Designing a minibinder against molybdopterin-guanine dinucleotide biosynthesis protein A

The target is molybdopterin-guanine dinucleotide biosynthesis protein A from Microbacteriaceae.

Target sequence: MLLDAIVLAGGKSSRLSGVPKATLTWRGSTLLQNTIDAVLDAGARRVAVVGPGPDVGPGAAGPDARGPGSQVLFAREDPPFGGPASAVAAGMRALQDLDNSAGHLVLVLACDMPRVAAAVAQLVDAAPLLSRDGLVLLDAAGMRQPLAAVYGRSALADAVDGLRASSRLDGASMRSLISVLDLVELPDGRESTRDVDTWEDASAFGIERPDDTLPTSETLPTSNTLPTREGVDHE

Starting binder: SMRYRPLTPEEKARKDRELRRYVREKGIKTVSGAIILSDLTPEERREVVRFWLEYQGMEADDESVEKMARHFAQ

Predicted starting complex, target first:
Amino acid sequence: MLLDAIVLAGGKSSRLSGVPKATLTWRGSTLLQNTIDAVLDAGARRVAVVGPGPDVGPGAAGPDARGPGSQVLFAREDPPFGGPASAVAAGMRALQDLDNSAGHLVLVLACDMPRVAAAVAQLVDAAPLLSRDGLVLLDAAGMRQPLAAVYGRSALADAVDGLRASSRLDGASMRSLISVLDLVELPDGRESTRDVDTWEDASAFGIERPDDTLPTSETLPTSNTLPTREGVDHE
Amino acid sequence: SMRYRPLTPEEKARKDRELRRYVREKGIKTVSGAIILSDLTPEERREVVRFWLEYQGMEADDESVEKMARHFAQ
């Protein structure tokens, strides 16, 4: 089984005061590092990390032969903030251009699930017998989690191409992207799809809010931060 | 440790130019605009990780950057 992964590290984090979820620290590692470790441990050969980032331009000429080990790539959302379907498309393009021996399966994961290793284990354990277009976890409410899933590479590529051909890729939801796929639904038996969306979620996992930098922080701000204000989403 | 200080659009544009210059000056290869982190030298990997963090408004000390860059060397 040839397995690749796309890890979505973007998003506006509006209920986390803009703090990138990928950089939140859980048990000594960032959520992004935790997610990358989970997919590498599951046997992913290549991992495209897709997020907001600087436009690096065309760079040097294409890659020469690489060593036999796993590869981690930083890919940019294109367009910036183009939504999760555009981010998946960017990851797929990076994986395709890297190596013509494309994996038959592609894990697609958000990086906001601290227990993602259990999600990946459930997906990979079920994937060898997959005869449909992919496998998606269901959360406790029975809702599909398209960013806790494994897809057939060709089926996912065709879905992306369909949106692109109709000029609907930019701004498309994951629901729209996967609507043409025949997916197996797998109930999450390990509460592995719980995500961090608010500071209350972060606190429940034991994730600390990073210190804020004041506009005039020349006085070397203290590392002693007391969160005196919760989110004000409700006022 | 990391601190959050969001960038202005002008600061983000400056980070864009700085990373593009760094990539060009170091001869860093890309694949459709993606940087292959495992192919970088340790110094290059730390710098790319620092750019990525700072672009998102995360001010990180050298220890935090080094820890993250080592994980991406796999």

All structures and binding effects here are computed, not measured.

Trial 1. As I read the prediction, Arg5His is a non-event for binding. The binder's loop residue Arg5 rests against target Thr213, which histidine only grazes, so this contact seems to matter little. The reference, meaning the best design so far and the basis for each trial, remains the starting binder.

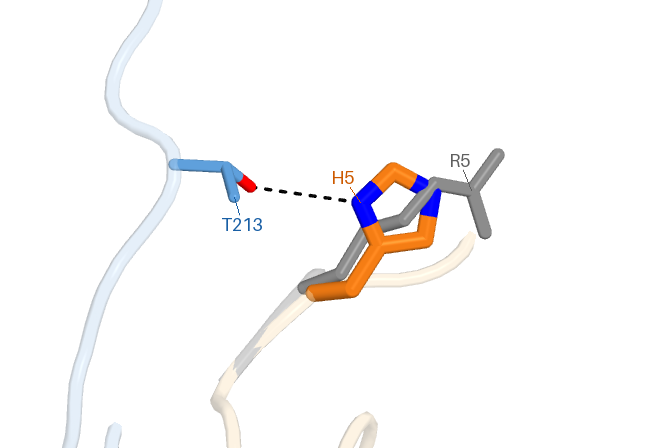
Arg5His beside target Thr213, with the old side chain gray, the new one orange and target residues blue. Dashes in these pictures mark polar contacts in a single prediction; a bond that most other predictions lack is treated as absent in the text.

Trial 2. Met2Leu is classed as affinity-reducing in the prediction. In the binder's first strand, methionine and leucine alike only brush target Thr23, Pro210 and Asp211, so local contacts explain little. Farther off, binder Lys29, Val31 and Asp39 lose packing against the target. The edit is dropped.

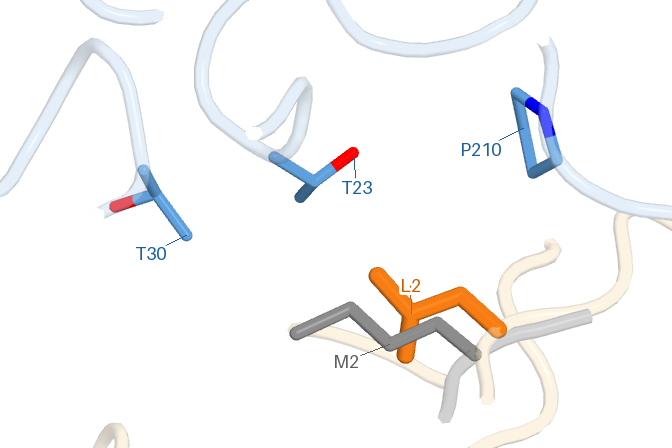
Met2Leu with target Thr23, Thr30 and Pro210.

Trial 3. Here we examine Thr30Phe, which is predicted to diminish binding. Thr30, in the binder's long loop, hydrogen-bonds to the backbone of target Pro58. Phenylalanine lies along target Val56 to Gly59 but has no hydroxyl to make that bond, and neighbouring binder Lys29 loses contact with target Ala60. The added packing apparently does not make up for these losses, and threonine stays.

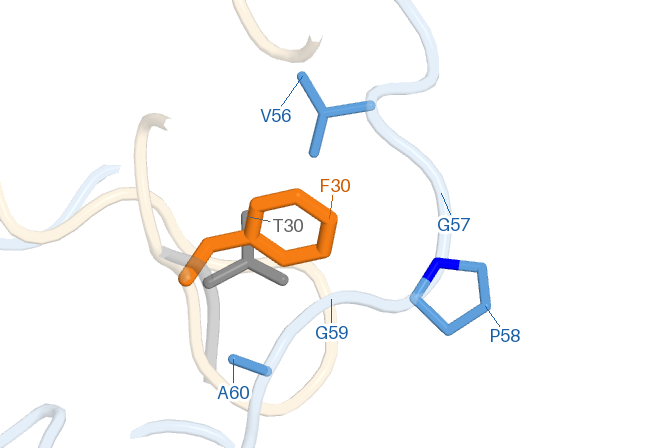
Thr30Phe with the target loop from Val56 to Ala60.

Trial 4. The computed consequence of Tyr4Glu+Ser38Val is greatly weakened binding. Tyr4, in the binder's first strand, lies against target Gly18, Val19 and Pro20 and hydrogen-bonds to the Gly18 backbone, while binder Ser38 only skims target Ser70 to Val72. The variant cannot be placed reliably on the target. Replacing a ring with a charge on a nonpolar patch is a plausible cause, but the two edits cannot be separated, and neither is kept.

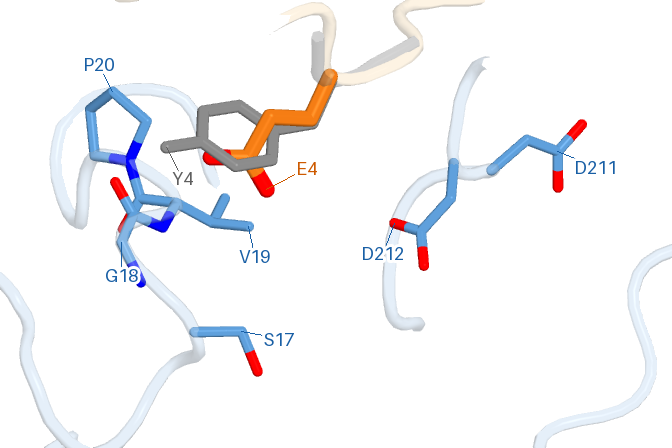
Tyr4Glu, with the variant laid onto the earlier design's pose, near target Ser17 to Pro20, Asp211 and Asp212.

Trial 5. The Met58Glu variant's predicted affinity sinks far below the reference. Met58, in the binder's second strand, nestles against target Pro20, Thr23 and Pro210. With glutamate, no dependable binding arrangement emerges. A carboxylate pays heavily for leaving water, and this largely nonpolar site probably offers little in return. Methionine stays.

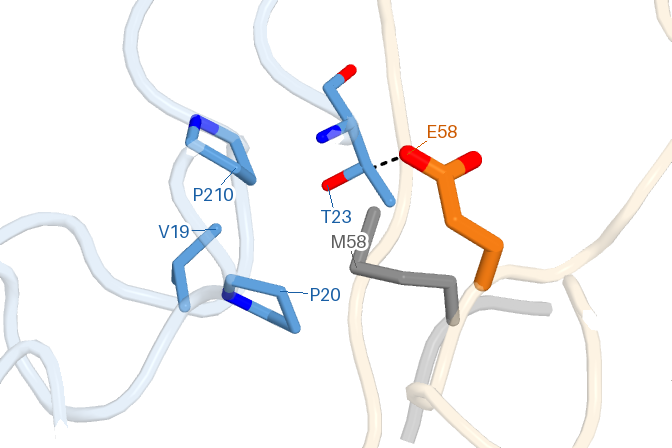
Met58Glu with target Val19, Pro20, Thr23 and Pro210.

Trial 6. To my eye, Tyr55Phe makes no real difference to predicted binding. From the binder's second helix, either ring covers target Pro52, Gly53 and Pro54. Prolines and glycine present a good surface for an aromatic face, and the hydroxyl appears dispensable. With nothing gained, the reference keeps tyrosine.

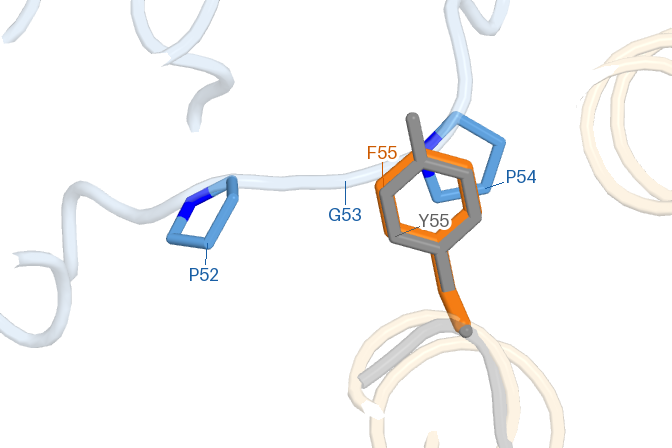
Tyr55Phe with target Pro52, Gly53 and Pro54.

Trial 7. Tyr4Ser+Ser38His falls in the strongly affinity-reducing class, by prediction. Serine is too small to cover target Gly18 to Pro20 as the binder's tyrosine does, and histidine adds bulk near target Val72. The complex is too uncertain for new contacts to be read, and either edit could be responsible. Both are discarded.

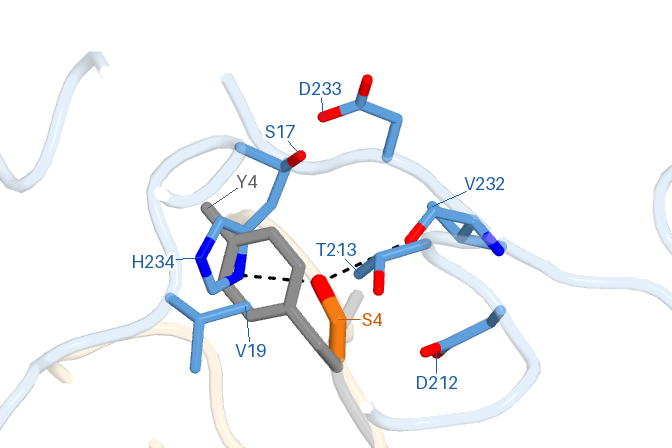
Tyr4Ser with target residues including Ser17, Val19, Asp212 and Thr213.

Trial 8. Next we examine Gln74Met, and modelled binding is essentially unaffected. The binder's C-terminal residue trades packing on target Leu40 for a backbone hydrogen bond with target Ser70. Elsewhere, binder Asp39 loses its salt bridge to target Arg66. The changes may offset each other, or these contacts may count for little. The reference is unchanged.

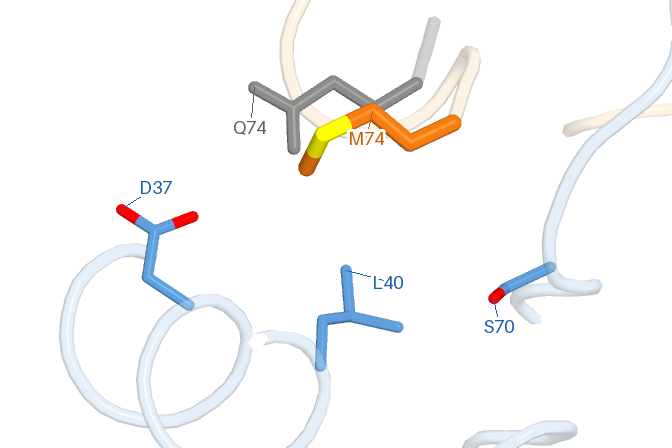
Gln74Met with target Asp37, Leu40 and Ser70.

Trial 9. The expected consequence of Leu37Val+Phe72Leu is strengthened binding. In the binder's long loop, Val37 keeps leucine's backbone hydrogen bond with target Val72 and its packing on target Val72 and Phe74. In the third helix, binder Leu72 still meets target Phe74 but gives up phenylalanine's contacts with target Leu32 and Ile36. Valine favors an extended backbone, which may suit pairing with the target's strand, and two smaller side chains may fit better around Phe74. Neither edit can be credited alone, and both enter the new reference.

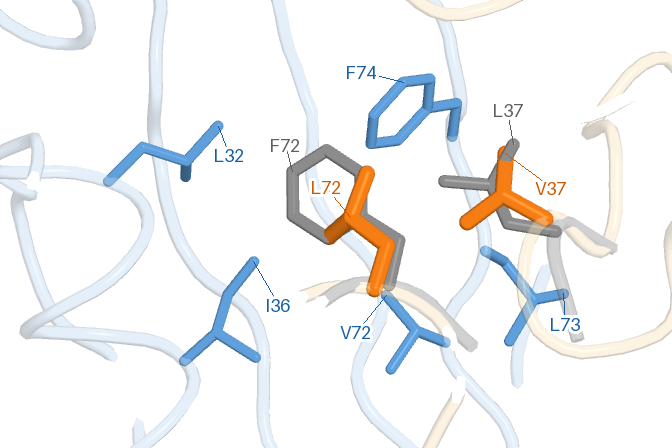
Leu37Val+Phe72Leu with target Leu32, Ile36, Val72, Leu73 and Phe74.

Trial 10. The Ala34Glu+Leu72Val variant's computed affinity drops far below the reference. Ala34, in the binder's long loop, sits against target Leu73 and Ala75. Glutamate reaches the backbone of target Arg76 with a hydrogen bond but loses Leu73, while the shortened binder residue 72 moves from target Phe74 to target Val72. Each edit thus gives up a hydrophobic contact, and either could account for the loss. Neither is kept.

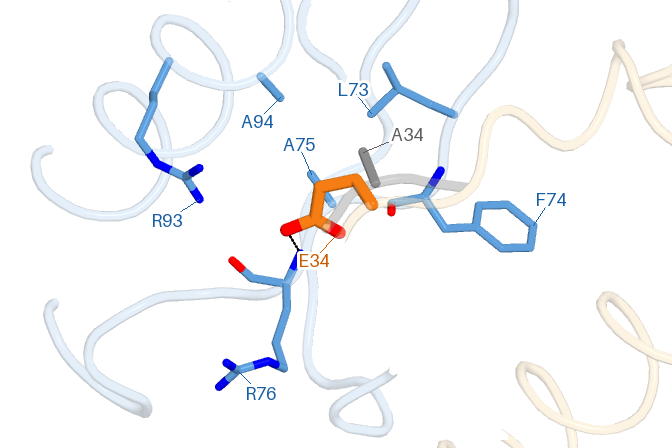
Ala34Glu with target Leu73 to Arg76, Arg93 and Ala94.

Trial 11. On my reading, Ala34Arg is a large loss for predicted binding. The binder no longer settles convincingly on the target, and this time the change at position 34 stands alone. Alanine's methyl group probably fills a tight space beside target Leu73 and Ala75. Poor tolerance of long, charged side chains would also fit the glutamate variant. Alanine stays.

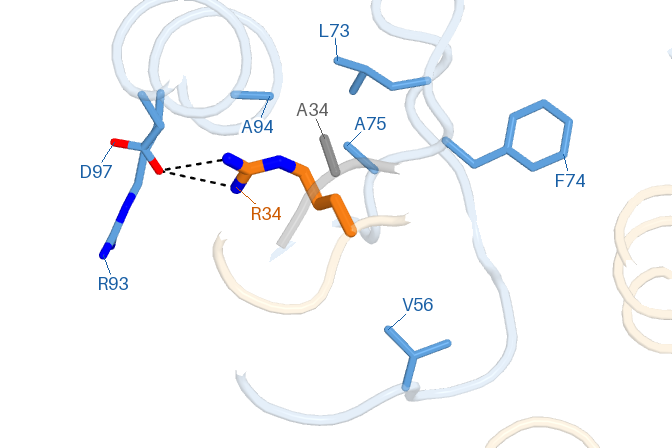
Ala34Arg with target residues including Leu73, Ala75, Arg93 and Asp97.

Trial 12. The prediction classes Asp16Tyr as strongly affinity-reducing. In the binder's first helix, tyrosine preserves the hydrogen bond to the backbone of target Asp55 and adds packing on that residue. Other contacts appear too, although binder Val37 and Ser38 stop packing on target Val72. The ring may shift the binder away from the target's strand, but the contacts do not clearly explain so large a loss. The edit is dropped.

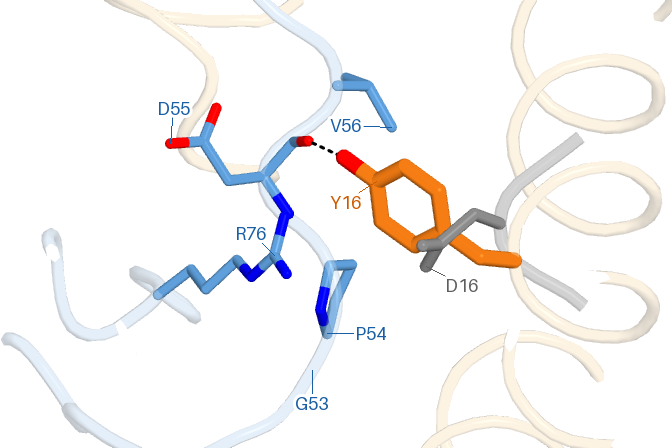
Asp16Tyr with target Gly53 to Val56 and Arg76.

Trial 13. We now examine Tyr4His+Ile35Thr, which sharply diminishes modelled binding. Histidine offers target Gly18 to Pro20 a smaller, more polar ring. Binder Ile35 touches target Val56 and pairs its backbone with target Phe74; threonine keeps its branched shape but is less hydrophobic. No trustworthy placement is found, so the loss cannot be assigned to one edit. Both are discarded.

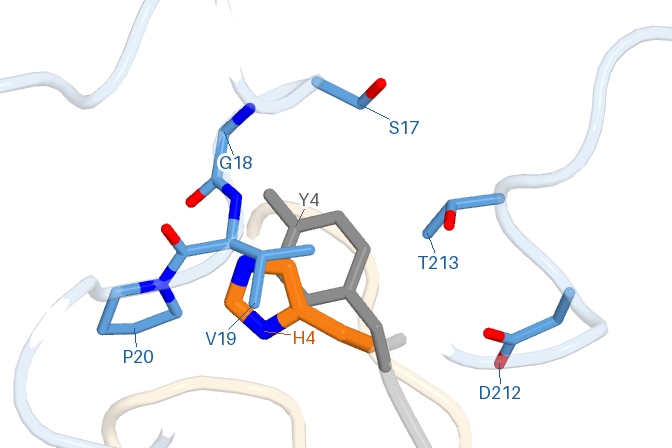
Tyr4His, with the variant laid onto the earlier design's pose, near target Ser17 to Pro20, Asp212 and Thr213.

Trial 14. The predicted consequence of Tyr4Gly is much weaker binding. Binder Gly4 hardly reaches target Gly18, and both the hydrogen bond there and the packing on target Val19 and Pro20 disappear. This isolates position 4 and suggests that tyrosine is an anchor, in keeping with all three paired variants that replace it. Glycine may also loosen the binder's strand. Tyrosine stays.

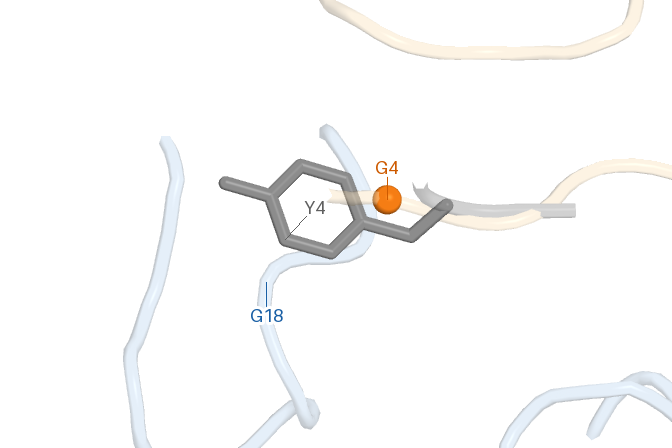
Tyr4Gly near target Gly18, with the old binder laid onto the new pose.

Trial 15. The Met68Ala+His71Arg variant's expected affinity lies far below the reference. Both positions are in the binder's third helix. Alanine gives up methionine's packing on target Thr30 and finds no lasting partner. Arginine keeps histidine's contact with target Gln33, adds packing on target Ser29 and hydrogen-bonds to the backbone of target Gly28. These additions may fail to offset the missing methionine, or arginine may itself be unfavorable. Neither edit is kept.

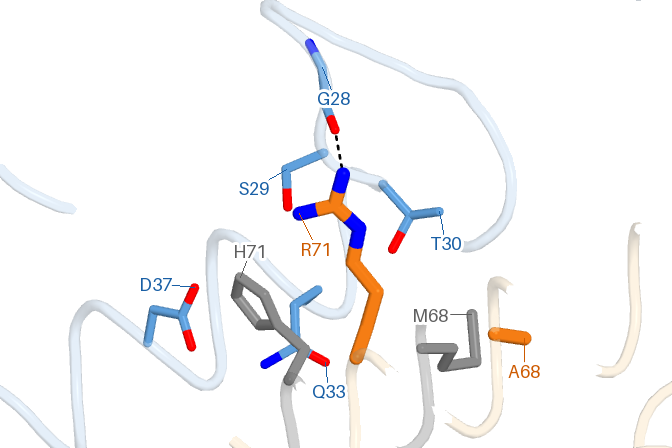
Met68Ala+His71Arg with target Gly28, Ser29, Thr30, Gln33 and Asp37.

Trial 16. The way I see it, Ile36Val is a gain for predicted binding. In the binder's long loop, valine touches target Gln71 and Leu73 just as isoleucine does. Elsewhere, binder Arg3 gains a salt bridge to target Asp212 and binder Met58 gains packing on target Pro210, while binder Tyr4 loses a backbone bond to Asp212. Removing a carbon may let the loop seat more comfortably, though the local contacts show no clear cause. Val36 joins the reference.

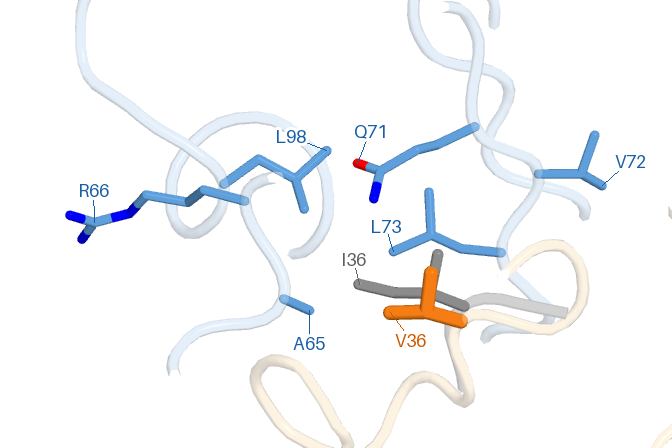
Ile36Val with target residues including Gln71, Val72, Leu73 and Leu98.

Trial 17. Tyr55Pro is classed as reducing the computed affinity. Binder Pro55 only grazes target Pro54, where tyrosine covers Pro52 to Pro54. Proline also lacks the amide hydrogen that a helix uses, so it may distort the binder's second helix. Since phenylalanine is tolerated here, the aromatic ring and an intact helix seem to be what count. Tyrosine stays.

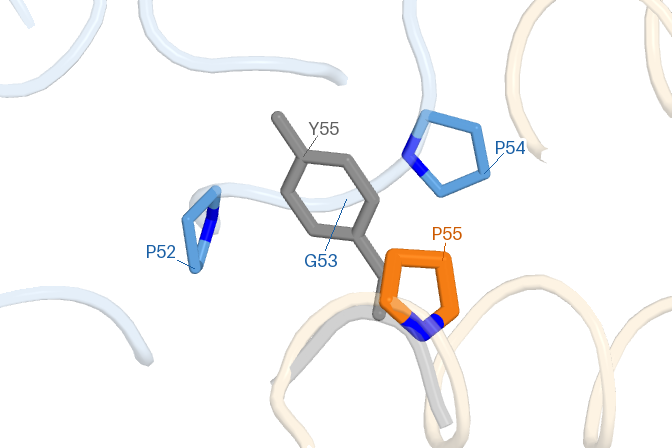
Tyr55Pro with target Pro52, Gly53 and Pro54.

Trial 18. Here we examine Leu19Phe, which enhances modelled binding. From the binder's first helix, leucine touches target Pro54 and Val56, and phenylalanine keeps both and adds Asp55. Neighbouring binder Arg20 shifts its packing from target Val56 to Gly57 and forms a salt bridge with target Asp55. The broader ring probably covers this loop better and may help position the arginine. Phe19 is carried forward.

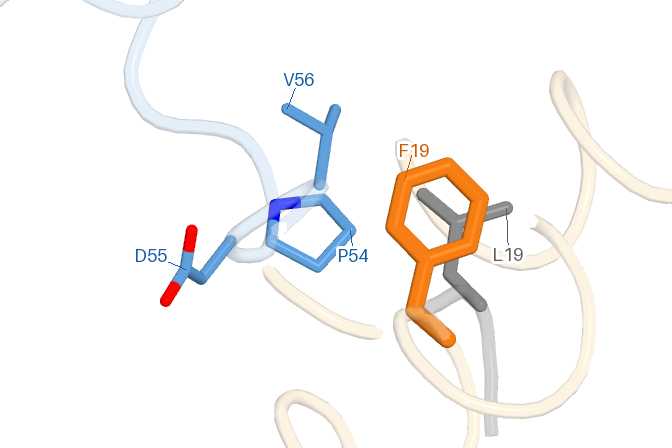
Leu19Phe with target Pro54, Asp55 and Val56.

The best design overall carries Leu19Phe+Ile36Val+Leu37Val+Phe72Leu. It is predicted to bind far better than the starting binder, and its interface is modelled with confidence.

Final binder: SMRYRPLTPEEKARKDREFRRYVREKGIKTVSGAIVVSDLTPEERREVVRFWLEYQGMEADDESVEKMARHLAQ

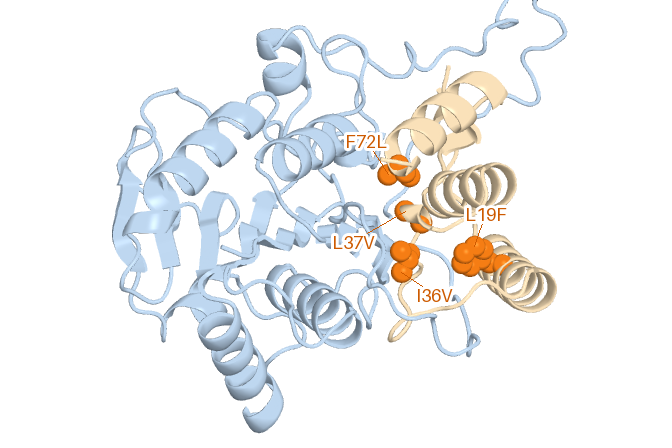
The whole final complex, with the target pale blue, the binder pale orange and side chains that differ from the start as orange spheres.

What does this target want from a binder? Along its strand from Gln71 to Ala75, the predictions favor backbone pairing and compact hydrophobic side chains: binder Ala34, Ile35, Val36 and Val37. Binder Val37, Val48, Trp52 and Leu72 surround target Phe74. Val37 and Leu72 are supported only as a pair, and Val48 and Trp52 by their contacts alone.

On the target's proline- and glycine-rich loops, the predictions favor aromatic rings: binder Tyr4 on Gly18 to Pro20, tyrosine or phenylalanine at binder position 55 on Pro52 to Pro54, and binder Phe19 on Pro54 to Val56. Binder Met58 supplies a nonpolar contact beside target Pro20 and Thr23. Polar support comes from binder Asp16 and Arg20 at target Asp55, and binder Ser32 at target Asp97.

The predictions argue against removing the binder's Tyr4 ring, placing long charged side chains at 34 or 58, putting proline at 55, or swapping Met2 for leucine. They also disfavor large rings at binder positions 16 and 30, even though these add contacts, while positions 5 and 74 tolerate the changes tried.